# Editing a nanobody against a Clostridium DUF1450 protein

The target was a DUF1450 domain-containing protein from Clostridium.

Target sequence: MALHFCENNEYTDAAIEVLKKDIPESEINVEGCLGRCGECFCSGIAIINGNDATGDSLEELLEDIIKNLN

Starting nanobody, numbered sequentially along the chain: EVQLVESGGGLVQPGGSLRLSCAASDYTLSDHLTGWYRQAPGKGREFVAAIFYPGFTVYADSVKGRFTISRDNSKNTVYLQMNSLRAEDTAVYYCAALDPASLLWGYWGQGTQVTVSS

This is the structural model for those sequences.
Amino acid sequence: MALHFCENNEYTDAAIEVLKKDIPESEINVEGCLGRCGECFCSGIAIINGNDATGDSLEELLEDIIKNLN
Amino acid sequence: EVQLVESGGGLVQPGGSLRLSCAASDYTLSDHLTGWYRQAPGKGREFVAAIFYPGFTVYADSVKGRFTISRDNSKNTVYLQMNSLRAEDTAVYYCAALDPASLLWGYWGQGTQVTVSS
Repeated sequence: MALHFCENNEYTDAAIEVLKKDIPESEINVEGCLGRCGECFCSGIAIINGNDATGDSLEELLEDIIKNLN
Repeated sequence: EVQLVESGGGLVQPGGSLRLSCAASDYTLSDHLTGWYRQAPGKGREFVAAIFYPGFTVYADSVKGRFTISRDNSKNTVYLQMNSLRAEDTAVYYCAALDPASLLWGYWGQGTQVTVSS
């Protein structure tokens, strides 16, 4: 199962650094748009296990990712 | 085998404080996402707080400003400092650790009871 991050979001690099010991690098994908180009620039966005996770801060993005781990 | 053991629960008055501890064996807490969940009677488990590998912390909105998660790597222990406790914080508190193979919370402690009552 894989994590997908938007490369254009300001939180992507920080989120990957926080998760790197728990999620193998082969499961982390950085992509240009995720089909959500406007959101990539304005809010943090990731897809985890097929579910969208978003946040207006690194903390909010990570909280939403955690909620999708259940 | 991995074991997580919670302690520090008890009975406390509203407005009071408690510190919960989660000690781990056969699992290095400093390397992995670790968190606290709670479950009130008749309800599902609710996320409380988590601490990530580099020390970044995340909190549920209901506990922000009142609870603090921290870690002591020399003791392989994660803590939850709970301040300004309210009756709605009454629950069994569970320590949980991520199983990266499944991307799920795969390891759980047995829980410690926190009761907030006057």

All structures and binding effects here were computed rather than measured, and may be mistaken.

## Candidate 1

Editing the binder's proline 54 to isoleucine, valine 58 to tyrosine, leucine 104 to alanine and tryptophan 105 to tyrosine was predicted to be harmful relative to the starting design, the first reference. Val58 had rested against target Glu59, Glu63 and Ile66, and Trp105 also against Ile66. Tyrosine 58 may have crowded that helix, but no reliable complex emerged to show which edit mattered.

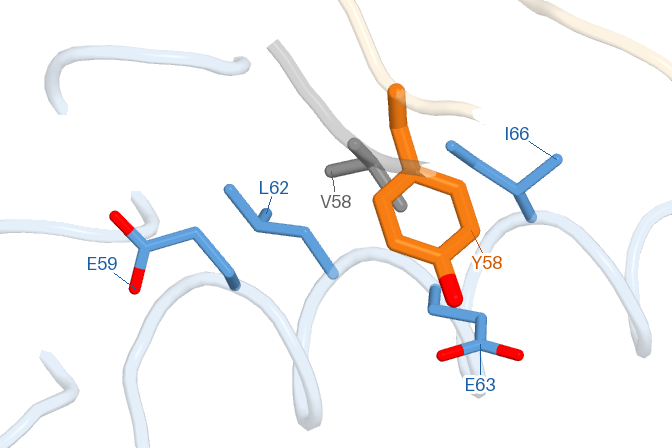
Valine 58 to tyrosine, with the old side chain gray, the new one orange, and target Glu59, Leu62, Glu63 and Ile66 blue. Each close-up shows one of several predicted models, with close polar atoms joined by dashes; the text goes by what most predictions agree on, which may be fewer bonds.

## Candidate 2

Changing leucine 33 to isoleucine, phenylalanine 56 to lysine, tyrosine 59 to glutamate and leucine 104 to lysine was predicted to be harmless, though no improvement, so the reference stayed. Ile33 kept the backbone hydrogen bond to target Asp22. Lys56 gave up packing against target Leu58 and Leu62 but formed a salt bridge with target Glu59, which binder Lys64 lost. Lys104 reached target Asn70. Gains and losses plausibly cancelled.

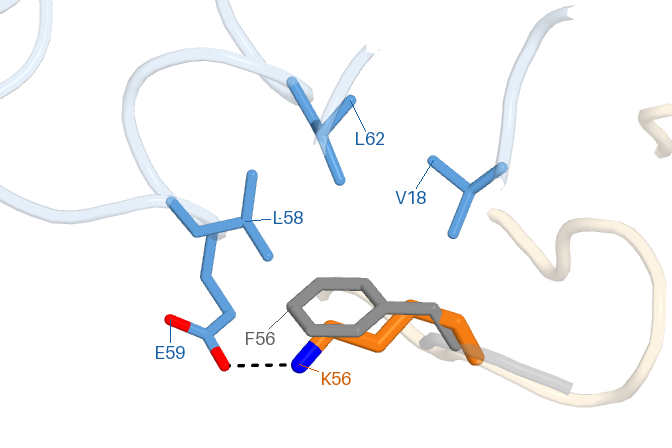
Phenylalanine 56 to lysine beside target Val18, Leu58, Glu59 and Leu62.

## Candidate 3

Alanine 50 to lysine with tyrosine 53 to aspartate, both in CDR2, was expected to hurt. Ala50 had grazed target Ile66, and Tyr53 had leaned on target Lys21. The variant could not be placed convincingly; one guess is that a long, charged lysine fitted poorly beside the hydrophobic Ile66.

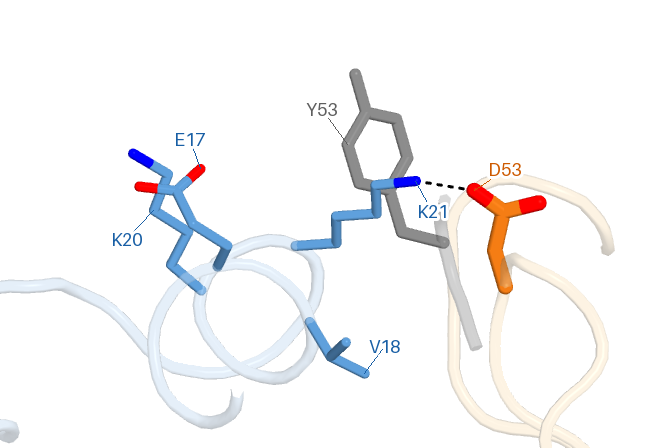
Tyrosine 53 to aspartate near target Glu17, Val18, Lys20 and Lys21.

## Candidate 4

Phenylalanine 56 to tyrosine was predicted to be harmless, without displacing the reference. Both rings covered target Val18, Leu58, Glu59 and Leu62, suggesting that this largely hydrophobic patch had room for a hydroxyl but little use for it.

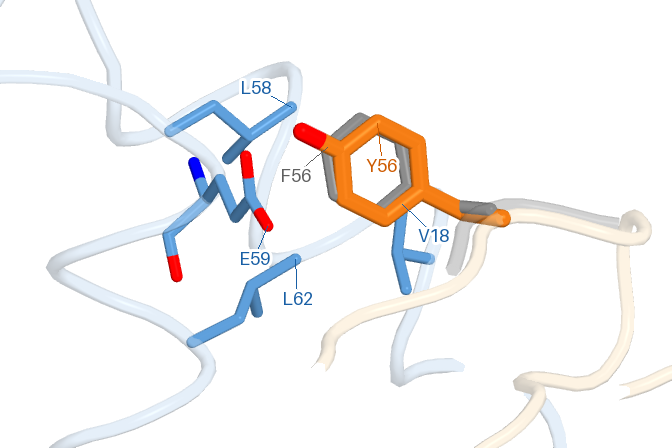
Phenylalanine 56 to tyrosine with target Val18, Leu58, Glu59 and Leu62.

## Candidate 5

Tyrosine 53 to glutamate was expected neither to help nor to hurt, and was not kept. Glu53 still lay against target Lys21 and made a backbone hydrogen bond to target Asp22. The ring therefore seemed dispensable, and a negative charge tolerable.

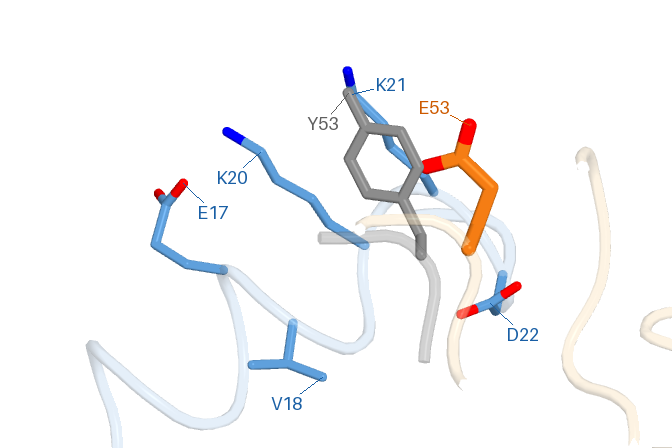
Tyrosine 53 to glutamate near target Val18, Lys21 and Asp22.

## Candidate 6

Together, leucine 33 to tyrosine and tyrosine 59 to lysine were predicted to be harmful. In CDR1, Leu33 had combined a backbone hydrogen bond to target Asp22 with packing against target Ile66, whereas Tyr59 was peripheral. That made the bulky ring at 33 the likelier cause, although there was no trustworthy bound structure to check.

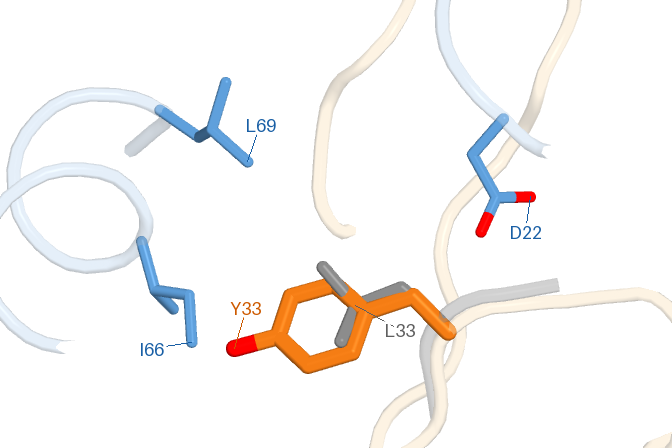
Leucine 33 to tyrosine among target Asp22, Ile66 and Leu69.

## Candidate 7

In CDR3, leucine 98 to isoleucine was predicted to be harmless and was not adopted. Leu98 had pressed against target Asp22, while Ile98 only brushed Asp22 and Leu69. Retaining hydrophobic bulk perhaps mattered more than that particular contact.

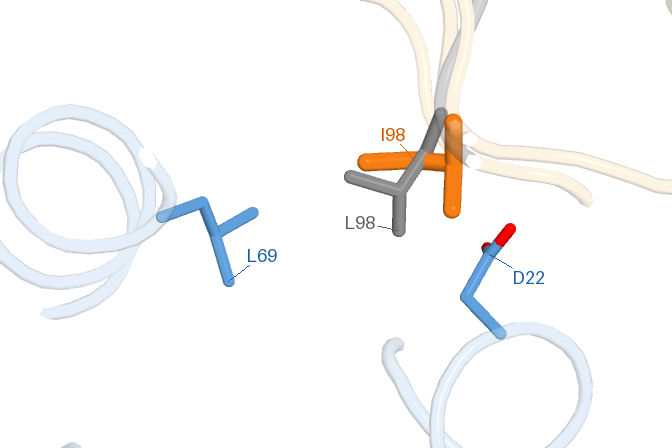
Leucine 98 to isoleucine beside target Asp22 and Leu69.

## Candidate 8

The combination of leucine 33 to arginine, tyrosine 53 to isoleucine, valine 58 to lysine and leucine 98 to phenylalanine was expected to hurt. No dependable binding arrangement was found. Leu33 and Val58 had both covered target Ile66, so charging them may have spoiled its nonpolar surroundings despite the acidic residues nearby.

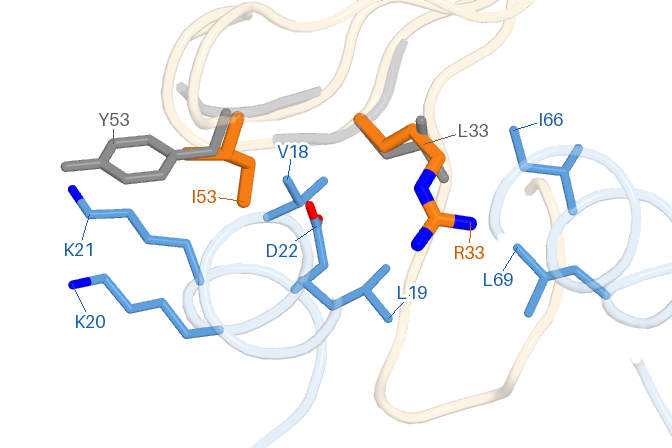
Leucine 33 to arginine and tyrosine 53 to isoleucine, overlaid on the reference's pose, with target Lys21, Asp22 and Ile66.

## Candidate 9

Aspartate 31 to glutamate, alanine 50 to leucine, tyrosine 53 to arginine and tyrosine 59 to tryptophan were jointly predicted to be harmful. Every edit enlarged a side chain. Arg53 could have repelled target Lys21, or Leu50 crowded target Ile66, but the modelled complex was too uncertain to tell.

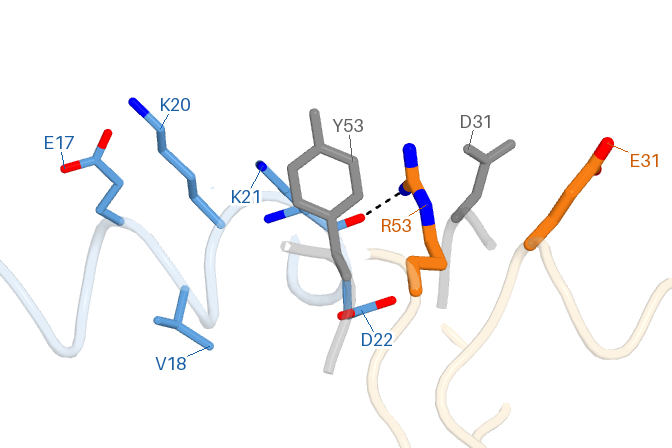
Tyrosine 53 to arginine and aspartate 31 to glutamate near target Lys20, Lys21 and Asp22.

## Candidate 10

Changing phenylalanine 56 to proline, tyrosine 59 to proline, proline 100 to aspartate and leucine 103 to isoleucine was predicted to be harmless, leaving the reference in place. Pro56 surrendered the ring's packing and merely skimmed target Val18. Ile103 left target Met1, kept Ile23 and added Pro24 and Glu27, while binder Ala50 settled against target Ile66. These gains may have compensated.

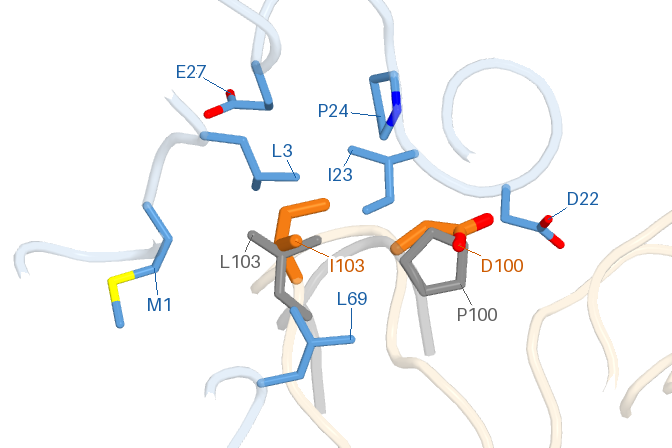
Leucine 103 to isoleucine and proline 100 to aspartate with target Met1, Ile23, Pro24 and Glu27.

## Candidate 11

Phenylalanine 52 to tyrosine was expected to make little difference and was left behind. The ring still met target Val18, Leu62 and Ile66 but lost Leu19. Neighbouring contacts shifted both ways, so added polarity apparently offered nothing in this hydrophobic site between helices.

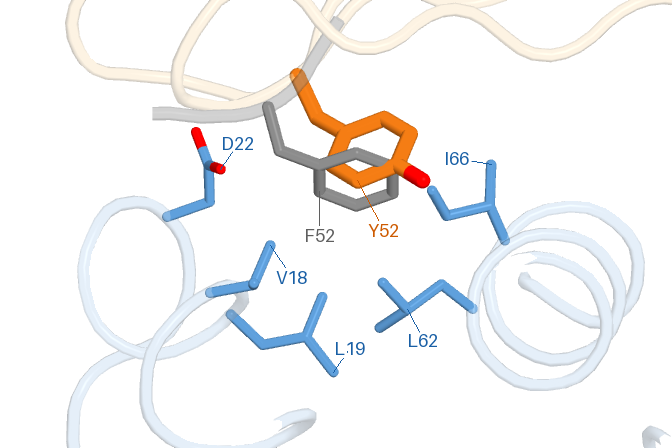
Phenylalanine 52 to tyrosine among target Val18, Leu19, Leu62 and Ile66.

## Candidate 12

On its own, leucine 33 to asparagine was predicted to be harmful, and it yielded no credible complex. Asparagine is near leucine in size and could in principle preserve the backbone bond to target Asp22. Since isoleucine had been tolerated in candidate 2, the likely problem was lost hydrophobic character near target Ile66.

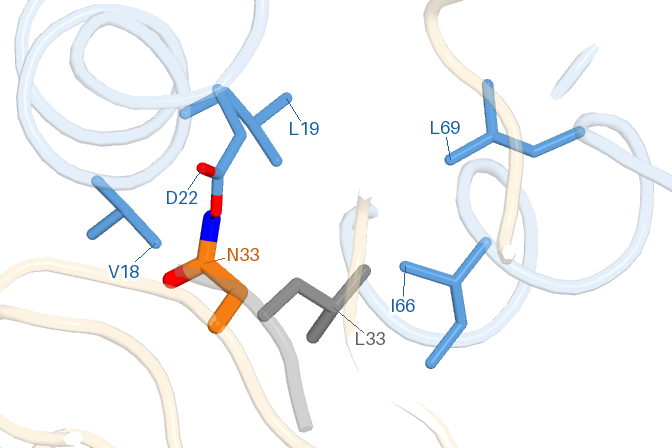
Leucine 33 to asparagine near target Asp22, Ile66 and Leu69.

## Candidate 13

Leucine 104 to arginine was predicted to be helpful, and this design became the reference. Leu104 had hardly reached the target's C-terminal Leu69 and Asn70. Arg104 packed against both and hydrogen-bonded to the backbone of Asn70. A long side chain tipped with hydrogen-bond donors probably suited this chain end. Nearby, binder Leu98 gained contact with target Leu69, and binder Pro100 with target Pro24.

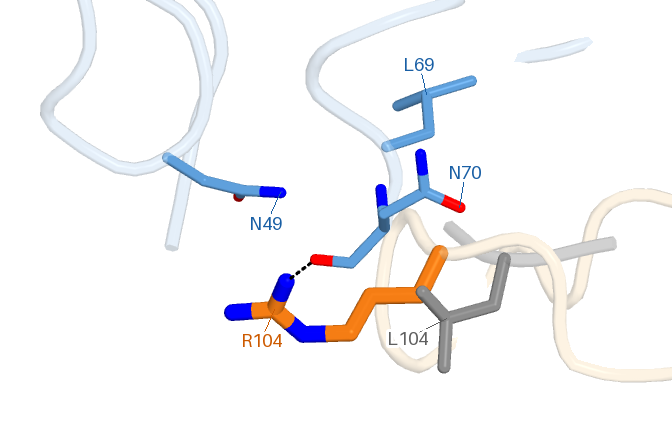
Leucine 104 to arginine with target Asn49, Leu69 and Asn70.

## Candidate 14

Phenylalanine 56 to tyrosine plus leucine 103 to isoleucine was expected to help, and both joined Arg104 in the reference. Ile103 retained packing with target Ala2, Ile23 and Glu27 and a backbone hydrogen bond to Asn49, while adding Pro24. Tyr56 stayed on target Val18, Leu58 and Leu62 but left Glu59. Tyrosine's neutral showing in candidate 4 hinted that isoleucine's branched shape mattered more, but neither edit was isolated in this background.

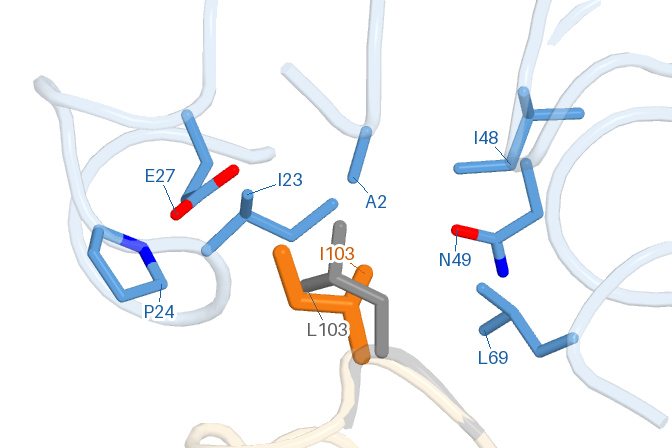
Leucine 103 to isoleucine among target Ala2, Ile23, Pro24, Glu27 and Asn49.

## Candidate 15

Editing phenylalanine 52 to tryptophan, tyrosine 53 to alanine, proline 54 to serine and tyrosine 59 to lysine was predicted to be helpful, and all were carried into the reference. The larger Trp52 kept target Val18, Leu19, Leu62 and Ile66 and extended to Asp22. Ala53 lost the packing against target Lys21 but preserved the backbone bond to Asp22.

Ser54, which unlike proline can donate a hydrogen bond, bonded to the backbone of target Val18. Lys59 remained peripheral. Fuller packing and the new bond were plausible contributors, though their effects could not be separated.

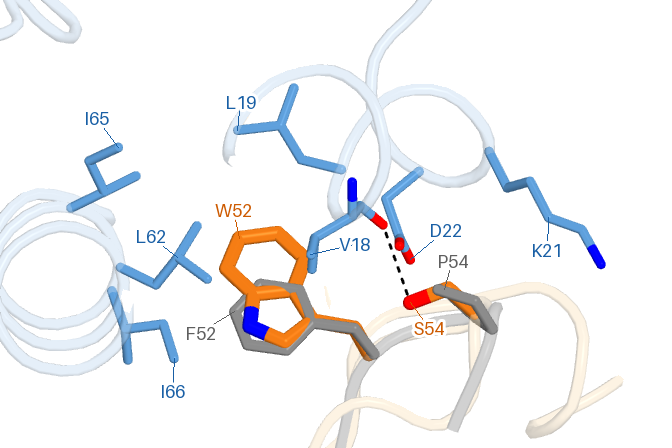
Phenylalanine 52 to tryptophan and proline 54 to serine with target Val18, Leu19, Asp22, Leu62 and Ile66.

## Candidate 16

Leucine 98 to serine was predicted to be very harmful and was dropped. Leu98 had spanned target Asp22 and Leu69, whereas serine made no lasting contact. Binder Ile103 and Arg104 also lost interactions with target Asn49, and binder Val58 with target Ile66. Given isoleucine's earlier tolerance, an aliphatic side chain here probably helped hold CDR3 in position.

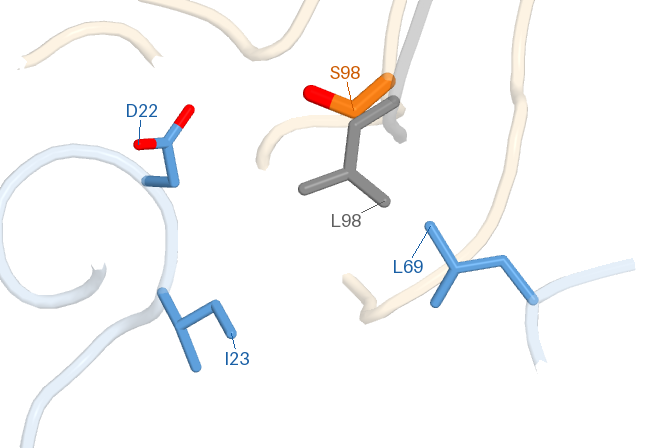
Leucine 98 to serine beside target Asp22, Ile23 and Leu69.

## The resulting design

Candidate 15 was the best overall and was predicted to be far better than the start, with moderate confidence in its modelled interface. It carried Trp52, Ala53, Ser54, Tyr56, Lys59, Ile103 and Arg104.

Final sequence: EVQLVESGGGLVQPGGSLRLSCAASDYTLSDHLTGWYRQAPGKGREFVAAIWASGYTVKADSVKGRFTISRDNSKNTVYLQMNSLRAEDTAVYYCAALDPASIRWGYWGQGTQVTVSS

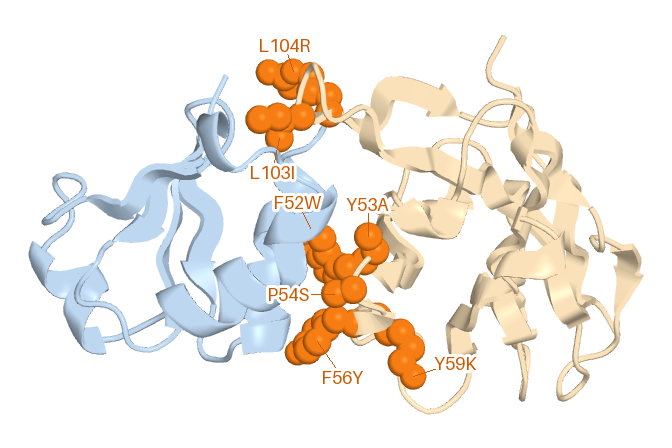
The whole final complex, with the target pale blue, the binder pale orange and side chains that differ from the start as orange spheres.

## What this target wanted

The predictions favored hydrophobic cover for the target's helical face around Val18, Leu19, Leu62 and Ile66. The binder supplied a large aromatic at 52, supported by Phe47, Val58 and a more replaceable ring at 56. Backbone hydrogen bonds from binder positions 33 and 53 held target Asp22, with no large side chain needed at 53, while Ser54 bonded to target Val18.

Aliphatic side chains were favored at binder positions 33, 98 and 103, along with arginine at 104 and the original Trp105 against the target's C-terminus.

The clearest things to avoid were small polar residues at binder positions 33 and 98. Enlarging or charging positions 50 and 58 also looked unfavorable, though only in combination with other edits.